Scientist: The target is inosine/xanthosine triphosphatase from Marinococcus, with this sequence: MKKALVGSKNPVKIEAVRQVLYPEFSVSGTAAASEVSDQPFSDVETREGAVNRARHVQKRADIGIGLEGGVQAEENDIYLVSWGALTDGTGTWTAGGARILLPEHIAAMLRDGVELKTAVDHYSQLTDTHQNEGAVGILTAGRVDRTALFHHVVSLLYGQWLHQTGRRF

The starting minibinder has this sequence: MTVAEFLEALRVKPYPGSDNAEPNERRRAERGEPSSAELAYRFMRRRNGLGEEEAVAVLRRMYA

Predicted starting complex, target first:
Amino acid sequence: MKKALVGSKNPVKIEAVRQVLYPEFSVSGTAAASEVSDQPFSDVETREGAVNRARHVQKRADIGIGLEGGVQAEENDIYLVSWGALTDGTGTWTAGGARILLPEHIAAMLRDGVELKTAVDHYSQLTDTHQNEGAVGILTAGRVDRTALFHHVVSLLYGQWLHQTGRRF
Amino acid sequence: MTVAEFLEALRVKPYPGSDNAEPNERRRAERGEPSSAELAYRFMRRRNGLGEEEAVAVLRRMYA
Repeated sequence: MKKALVGSKNPVKIEAVRQVLYPEFSVSGTAAASEVSDQPFSDVETREGAVNRARHVQKRADIGIGLEGGVQAEENDIYLVSWGALTDGTGTWTAGGARILLPEHIAAMLRDGVELKTAVDHYSQLTDTHQNEGAVGILTAGRVDRTALFHHVVSLLYGQWLHQTGRRF
Repeated sequence: MTVAEFLEALRVKPYPGSDNAEPNERRRAERGEPSSAELAYRFMRRRNGLGEEEAVAVLRRMYA
């Protein structure tokens, strides 16, 4: 059985990868450094963090996968963004996930240097909303959860890999 | 406990569900920079106009 490693210990990210890659791959996760800024503030930084995580863990697996959250500023708005990367040691593929506009209260905190998770948790205290679904769950009233968000990105990555390496289901 | 001591205690506490929280806080400390908790406190005091007790109460709930 081939082995896939996710550059994260976050069970939501690991499960999203498992749902897409199992049973062709066994899937587990381990910590990996993003090697970008403390909080990525652009698509480029977020994607680079995902690539770095994927490459770090691929050294111990057939496939390495990185999933990274971040933000992208566009004029006066800040968007929540996500990126993924998949590498098999010879090629690397990337995919961007959904984008969602952050409320101004969160954006203002981010401009002051507060980390996204802290800003979202503070916002949820102010609005008395559920904290257990992460930013996307809070901001969509539970219509989209983190697993669905990452599952889509991983499906894009795996599909690209299958297509470009000539593999079949 | 002073507000400063409270904020510093939060720096070393991992924030659940974040891949980057603990290494980020370590790097901030090495650079002599405020923690994410201190930045959030400053925001609440300066931008939201919350009193000291109110801001601390919010942080206690967030890190509980």

Colleague: All the structures and binding changes we discuss are computed predictions, not experimental observations.

Scientist: The first variant is M62->Q, in helix 4 of the binder. The methionine rests against the target's T118, D121 and H122. What does glutamine do there?

Colleague: It is expected to reduce affinity, so the starting design remains our reference for comparison. No reliable bound arrangement emerges for this variant. Glutamine is about as long as methionine but ends in a polar amide, which suggests that this patch prefers a nonpolar side chain.

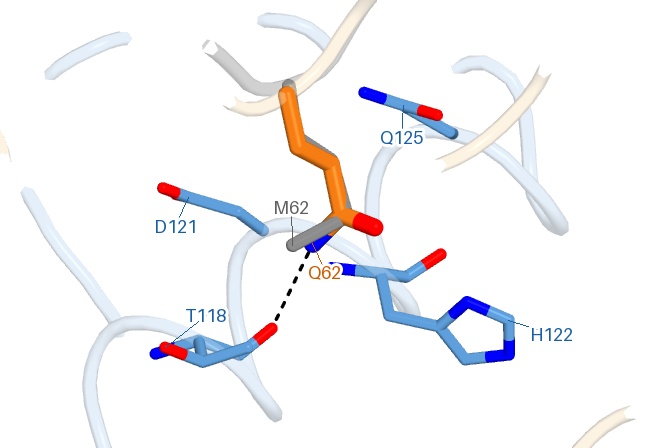
The binder's M62->Q mutation, with the old side chain in gray, the new one in orange, and target residues T118, D121, H122 and Q125 in blue. Dashes in these pictures mark polar contacts in a single prediction; the text goes by what most predictions agree on, which may be fewer bonds.

Scientist: In binder helix 2, N20 hydrogen bonds to the target's R53 and E68. How does N20->Y fare?

Colleague: That gives a predicted loss of affinity, and we keep asparagine. The binder's placement becomes uncertain. A small amide can both donate and accept hydrogen bonds, and the much larger tyrosine probably cannot satisfy the same partners in that space.

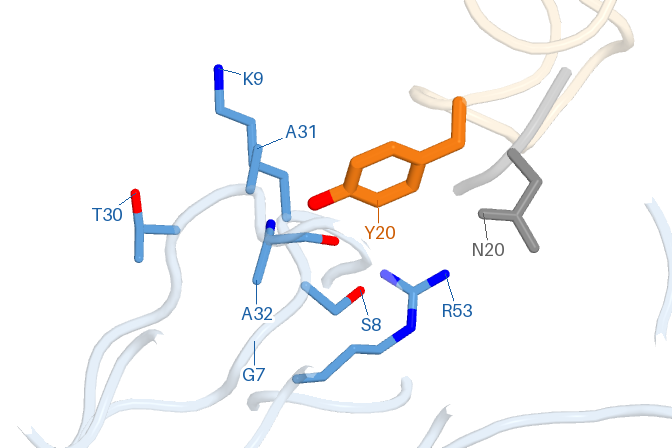
N20->Y, overlaid on the reference pose, near target residues S8, K9, A31 and R53.

Scientist: The binder's R28, in the same helix, forms a salt bridge with target E115. What about R28->K?

Colleague: Predicted affinity stays about the same, so the reference keeps arginine. Lysine also pairs with E115, suggesting that the positive charge matters more than the group carrying it. Elsewhere, binder D19 gains contact with target S8, while binder S36 loses its hydrogen bond to target T118.

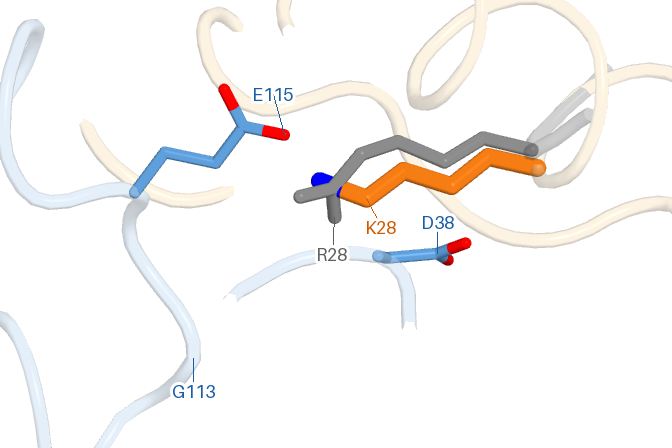
R28->K beside target residues D38, G113 and E115.

Scientist: N48, in binder helix 3, only grazes the target's H105 and H122. What happens with N48->F?

Colleague: Little change in affinity is expected, and the mutation is not carried forward. The ring lies against target H105 and L126, but binder S36 loses its hydrogen bond to the target's E115 backbone, and binder A40 loses contact with target V114. The gains and losses may cancel.

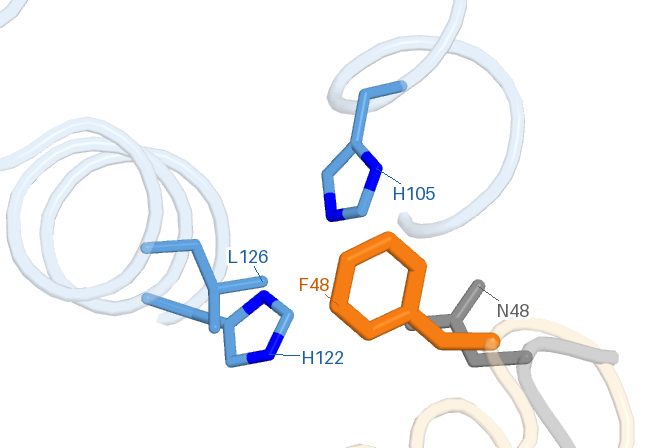
N48->F with the target's H105, H122 and L126.

Scientist: Also in helix 3, the binder's L39 sits against target G113 and V114. How does L39->F compare?

Colleague: A loss of affinity is predicted, so leucine stays. The modelled complex is too uncertain to give new contacts. Because glycine has no side chain, L39 lies close to the backbone of the target loop, where a rigid aromatic ring may be hard to fit.

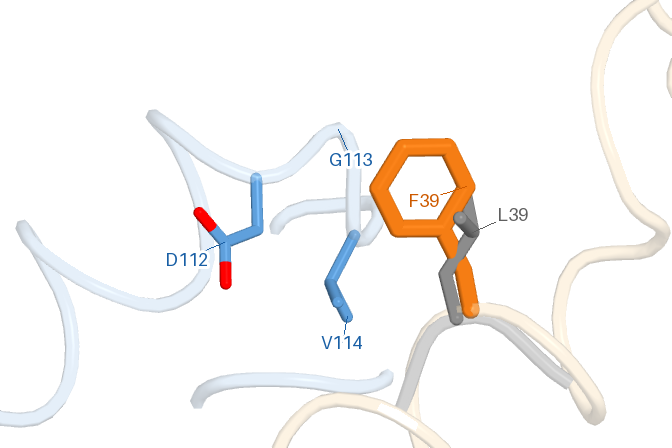
L39->F, superimposed on the reference pose, beside target residues D112, G113 and V114.

Scientist: The binder's N24 touches target D38 and E115, hydrogen bonding to E115 and to the backbone of D38. What does N24->H do?

Colleague: Histidine is expected to reduce affinity, and we set it aside. This variant has no well-defined docking position. Asparagine links separate loops of the target, and an imidazole ring probably cannot put its donor and acceptor atoms in the same places.

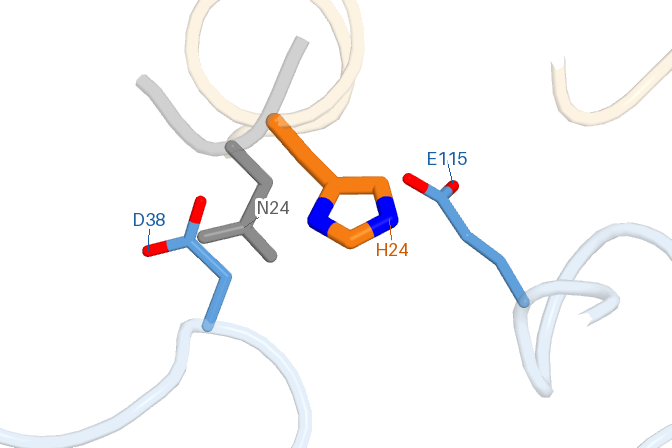
N24->H with target residues D38 and E115.

Scientist: Back at binder M62, which touches target T118, D121 and H122, what comes of M62->L?

Colleague: The computed affinity is essentially unchanged, and methionine is retained. Leucine contacts target D121, H122 and Q125. Binder R27 gains a hydrogen bond to the target's V36 backbone, while binder S36 and R61 lose theirs to target T118 and Q125. Taken with glutamine, this suggests that nonpolar character matters more here than exact shape.

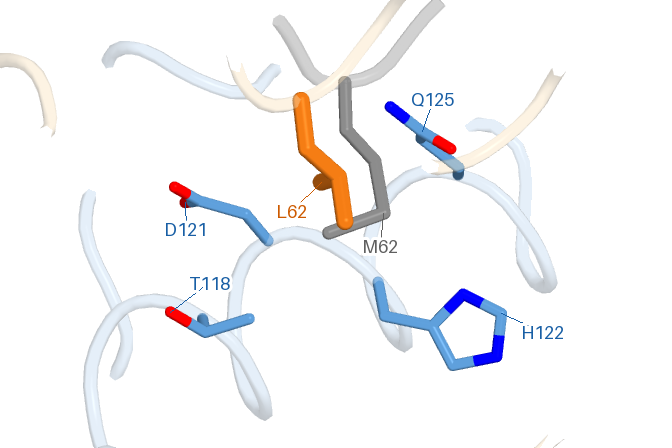
M62->L among target residues T118, D121, H122 and Q125.

Scientist: A40, in binder helix 3, touches the target's V114. What is the outcome of A40->M?

Colleague: It is roughly neutral for predicted affinity, so the reference stands. Methionine reaches target M109, T118 and H122, but gives up V114. Binder S36 also loses its hydrogen bonds to target E115 and T118, as does binder R61 to target Q125, possibly offsetting the new packing.

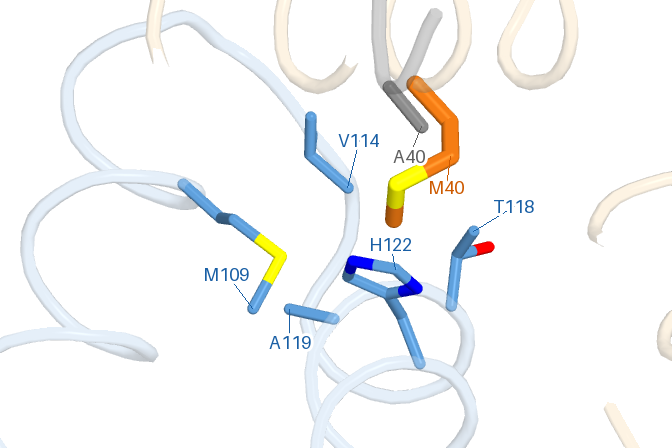
A40->M surrounded by target residues M109, V114, T118 and H122.

Scientist: One helical turn along, binder M44 leans on target H122. How about M44->Y?

Colleague: The result is a predicted loss, and M44 stays. There is no trustworthy structure to inspect. Tyrosine can stack with histidine in principle, but the flexible methionine may fit this spot in a way that a broad ring cannot.

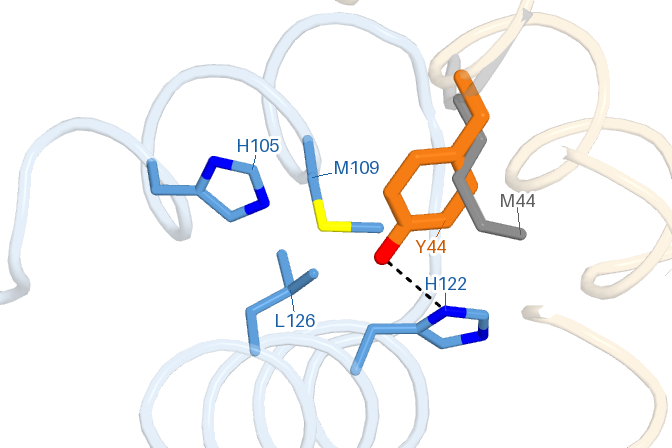
M44->Y near the target's H105, M109, H122 and L126.

Scientist: Returning to binder A40 and its contact with target V114, what does A40->L give?

Colleague: It is expected to enhance affinity, and this variant becomes the reference. Leucine keeps V114 and adds target T118 and H122, although binder R61 loses its hydrogen bond to target Q125. Its compact, branched side chain probably fills space that alanine leaves empty, while preserving nearby contacts that the longer methionine disturbs.

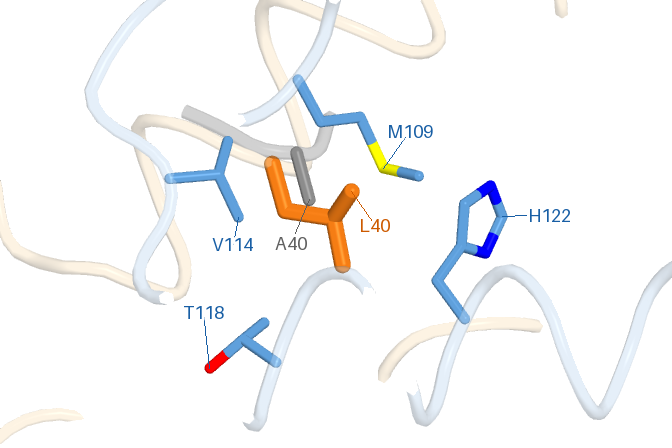
A40->L with target residues M109, V114, T118 and H122.

Scientist: In this reference, F43 of binder helix 3 lies across target H105, A108, M109 and D112. What follows from F43->V?

Colleague: Valine is expected to reduce affinity, so we keep phenylalanine. How this variant would dock is unclear. The ring covers successive turns of a target helix, and valine is probably too short to bury that surface.

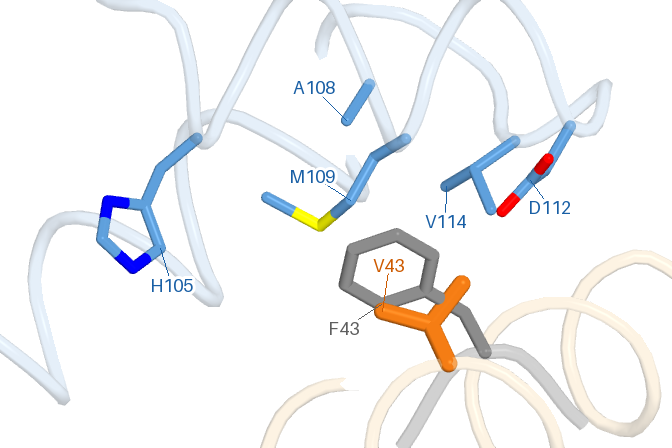
F43->V facing target residues H105, A108, M109 and D112.

Scientist: Binder S36, early in helix 3, now makes only marginal contact with target E115 and T118. What about S36->D?

Colleague: That brings a large predicted gain, and D36 joins L40 in the reference. Aspartate nestles against both target residues, hydrogen bonding to the E115 backbone and to T118. Binder N24 also gains packing against E115, and binder E25 is no longer close to that like charge, though binder L40 loses contact with T118. A carboxylate is a strong hydrogen bond acceptor, which plausibly outweighs its own proximity to the negative E115 side chain.

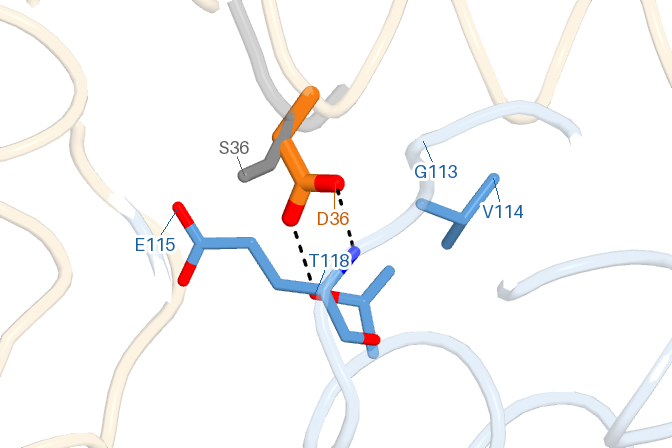
S36->D alongside target residues G113, V114, E115 and T118.

Scientist: Binder M44 still rests on target H122. How does M44->T turn out?

Colleague: It is expected to reduce affinity sharply, and the reference is unchanged. The prediction does not settle on a bound position. Threonine is short, polar and less suited to helices, so it may both miss H122 and unsettle helix 3. Alongside tyrosine, it points to a need for a long, flexible, nonpolar side chain.

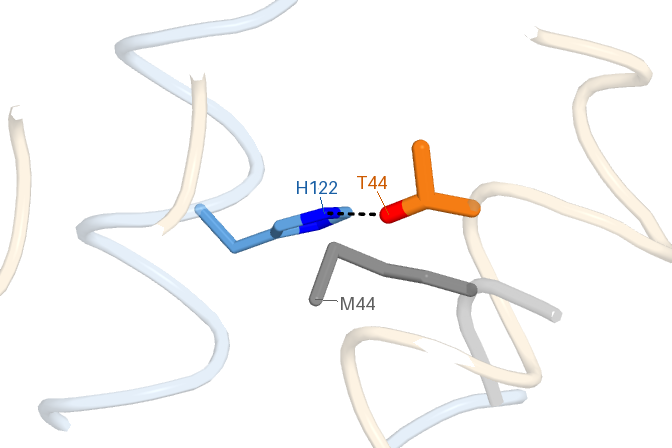
M44->T next to the target's H122.

Scientist: Binder N48 has just its glancing contact with target H105 and H122. What does N48->E do?

Colleague: A gain in affinity is predicted, so E48 is carried forward with D36 and L40. Glutamate lies against both histidines and hydrogen bonds to each, while binder S18 loses contact with target K117. Its extra reach and carboxylate probably suit the histidines. Phenylalanine, in an earlier background, offers packing without those bonds and shows no such benefit.

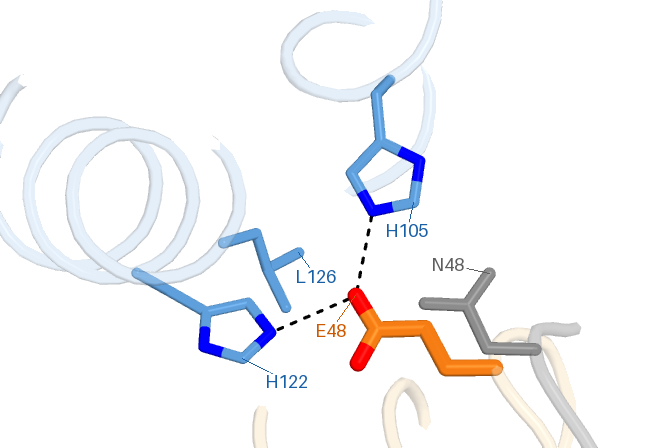
N48->E with target residues H105, H122 and L126.

Scientist: The binder's L40 now contacts target V114 and H122. What is the effect of L40->K?

Colleague: Lysine brings a predicted loss, so leucine remains. It touches target V114 and T118 and hydrogen bonds to T118, but loses H122, and binder E25 again sits near the like charge of target E115. The new bond probably does not repay the cost of placing a charged group in a partly buried site.

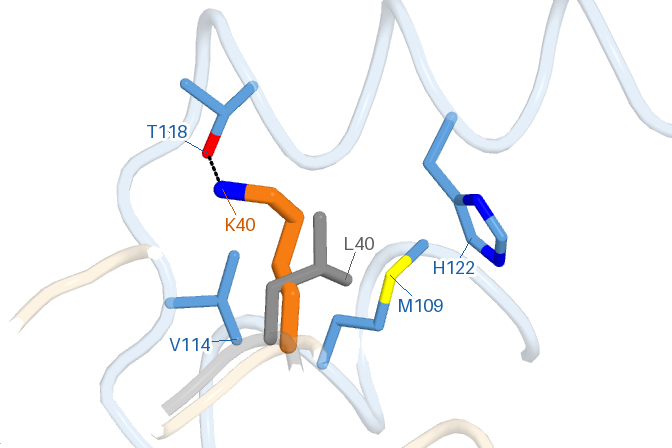
L40->K among the target's M109, V114, T118 and H122.

Scientist: R47, in binder helix 3, makes a salt bridge with target D112. What happens with R47->G?

Colleague: The predicted loss is large, and arginine stays. The binder can no longer be placed with any certainty. Glycine cannot form the salt bridge and also tends to destabilize helices, and this variant does not separate those possible causes.

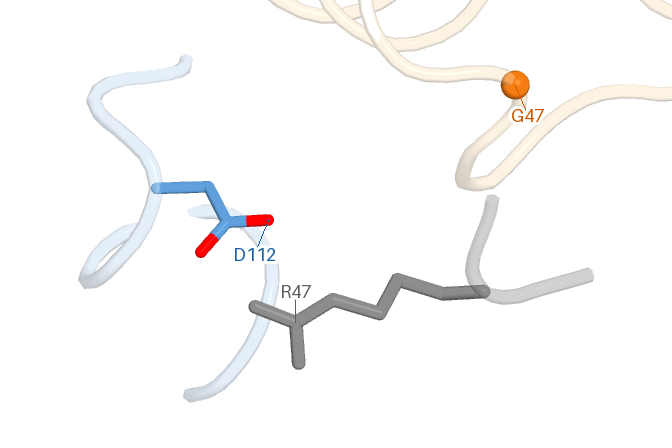
R47->G, overlaid on the reference pose, opposite target residue D112.

Scientist: Which design comes out best overall?

Colleague: The one combining S36->D, A40->L and N48->E, which is expected to enhance affinity greatly over the start. Its interface is modelled with confidence, and its sequence is: MTVAEFLEALRVKPYPGSDNAEPNERRRAERGEPSDAELLYRFMRRREGLGEEEAVAVLRRMYA

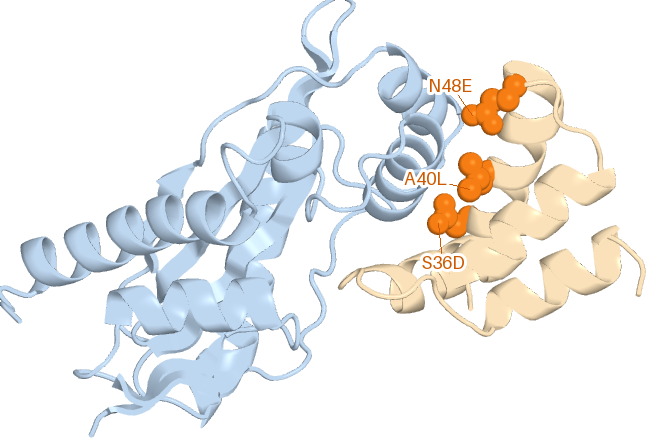
The whole final complex, with the target in pale blue, the binder in pale orange, and side chains that differ from the start as orange spheres.

Scientist: So what does this target want from a binder?

Colleague: The predictions favor a binder helix with a nonpolar middle and polar anchors on either side, laid along the target from H105 to H122. In the middle, they favor leucines at binder positions 39 and 40, an aromatic ring at 43 and a flexible methionine at 44, supported by methionine or leucine at 62. The anchors are binder D36 for the target's E115 backbone and T118, binder R47 for target D112, and binder E48 for target H105 and H122.

On binder helix 2, they favor small amides at 20 and 24, which hydrogen bond to the target's R53, E68, D38 and E115, and either arginine or lysine at 28 opposite E115. Binder Y15, D19 and R31 also contact the target, but no variant tests their importance.

They disfavor bulkier rings at binder positions 20, 24, 39 and 44, short replacements at 43, 44 and 47, and lysine at 40 or glutamine at 62. Added contact appears to help when the side chain suits its partners and leaves the neighboring hydrogen bonds intact.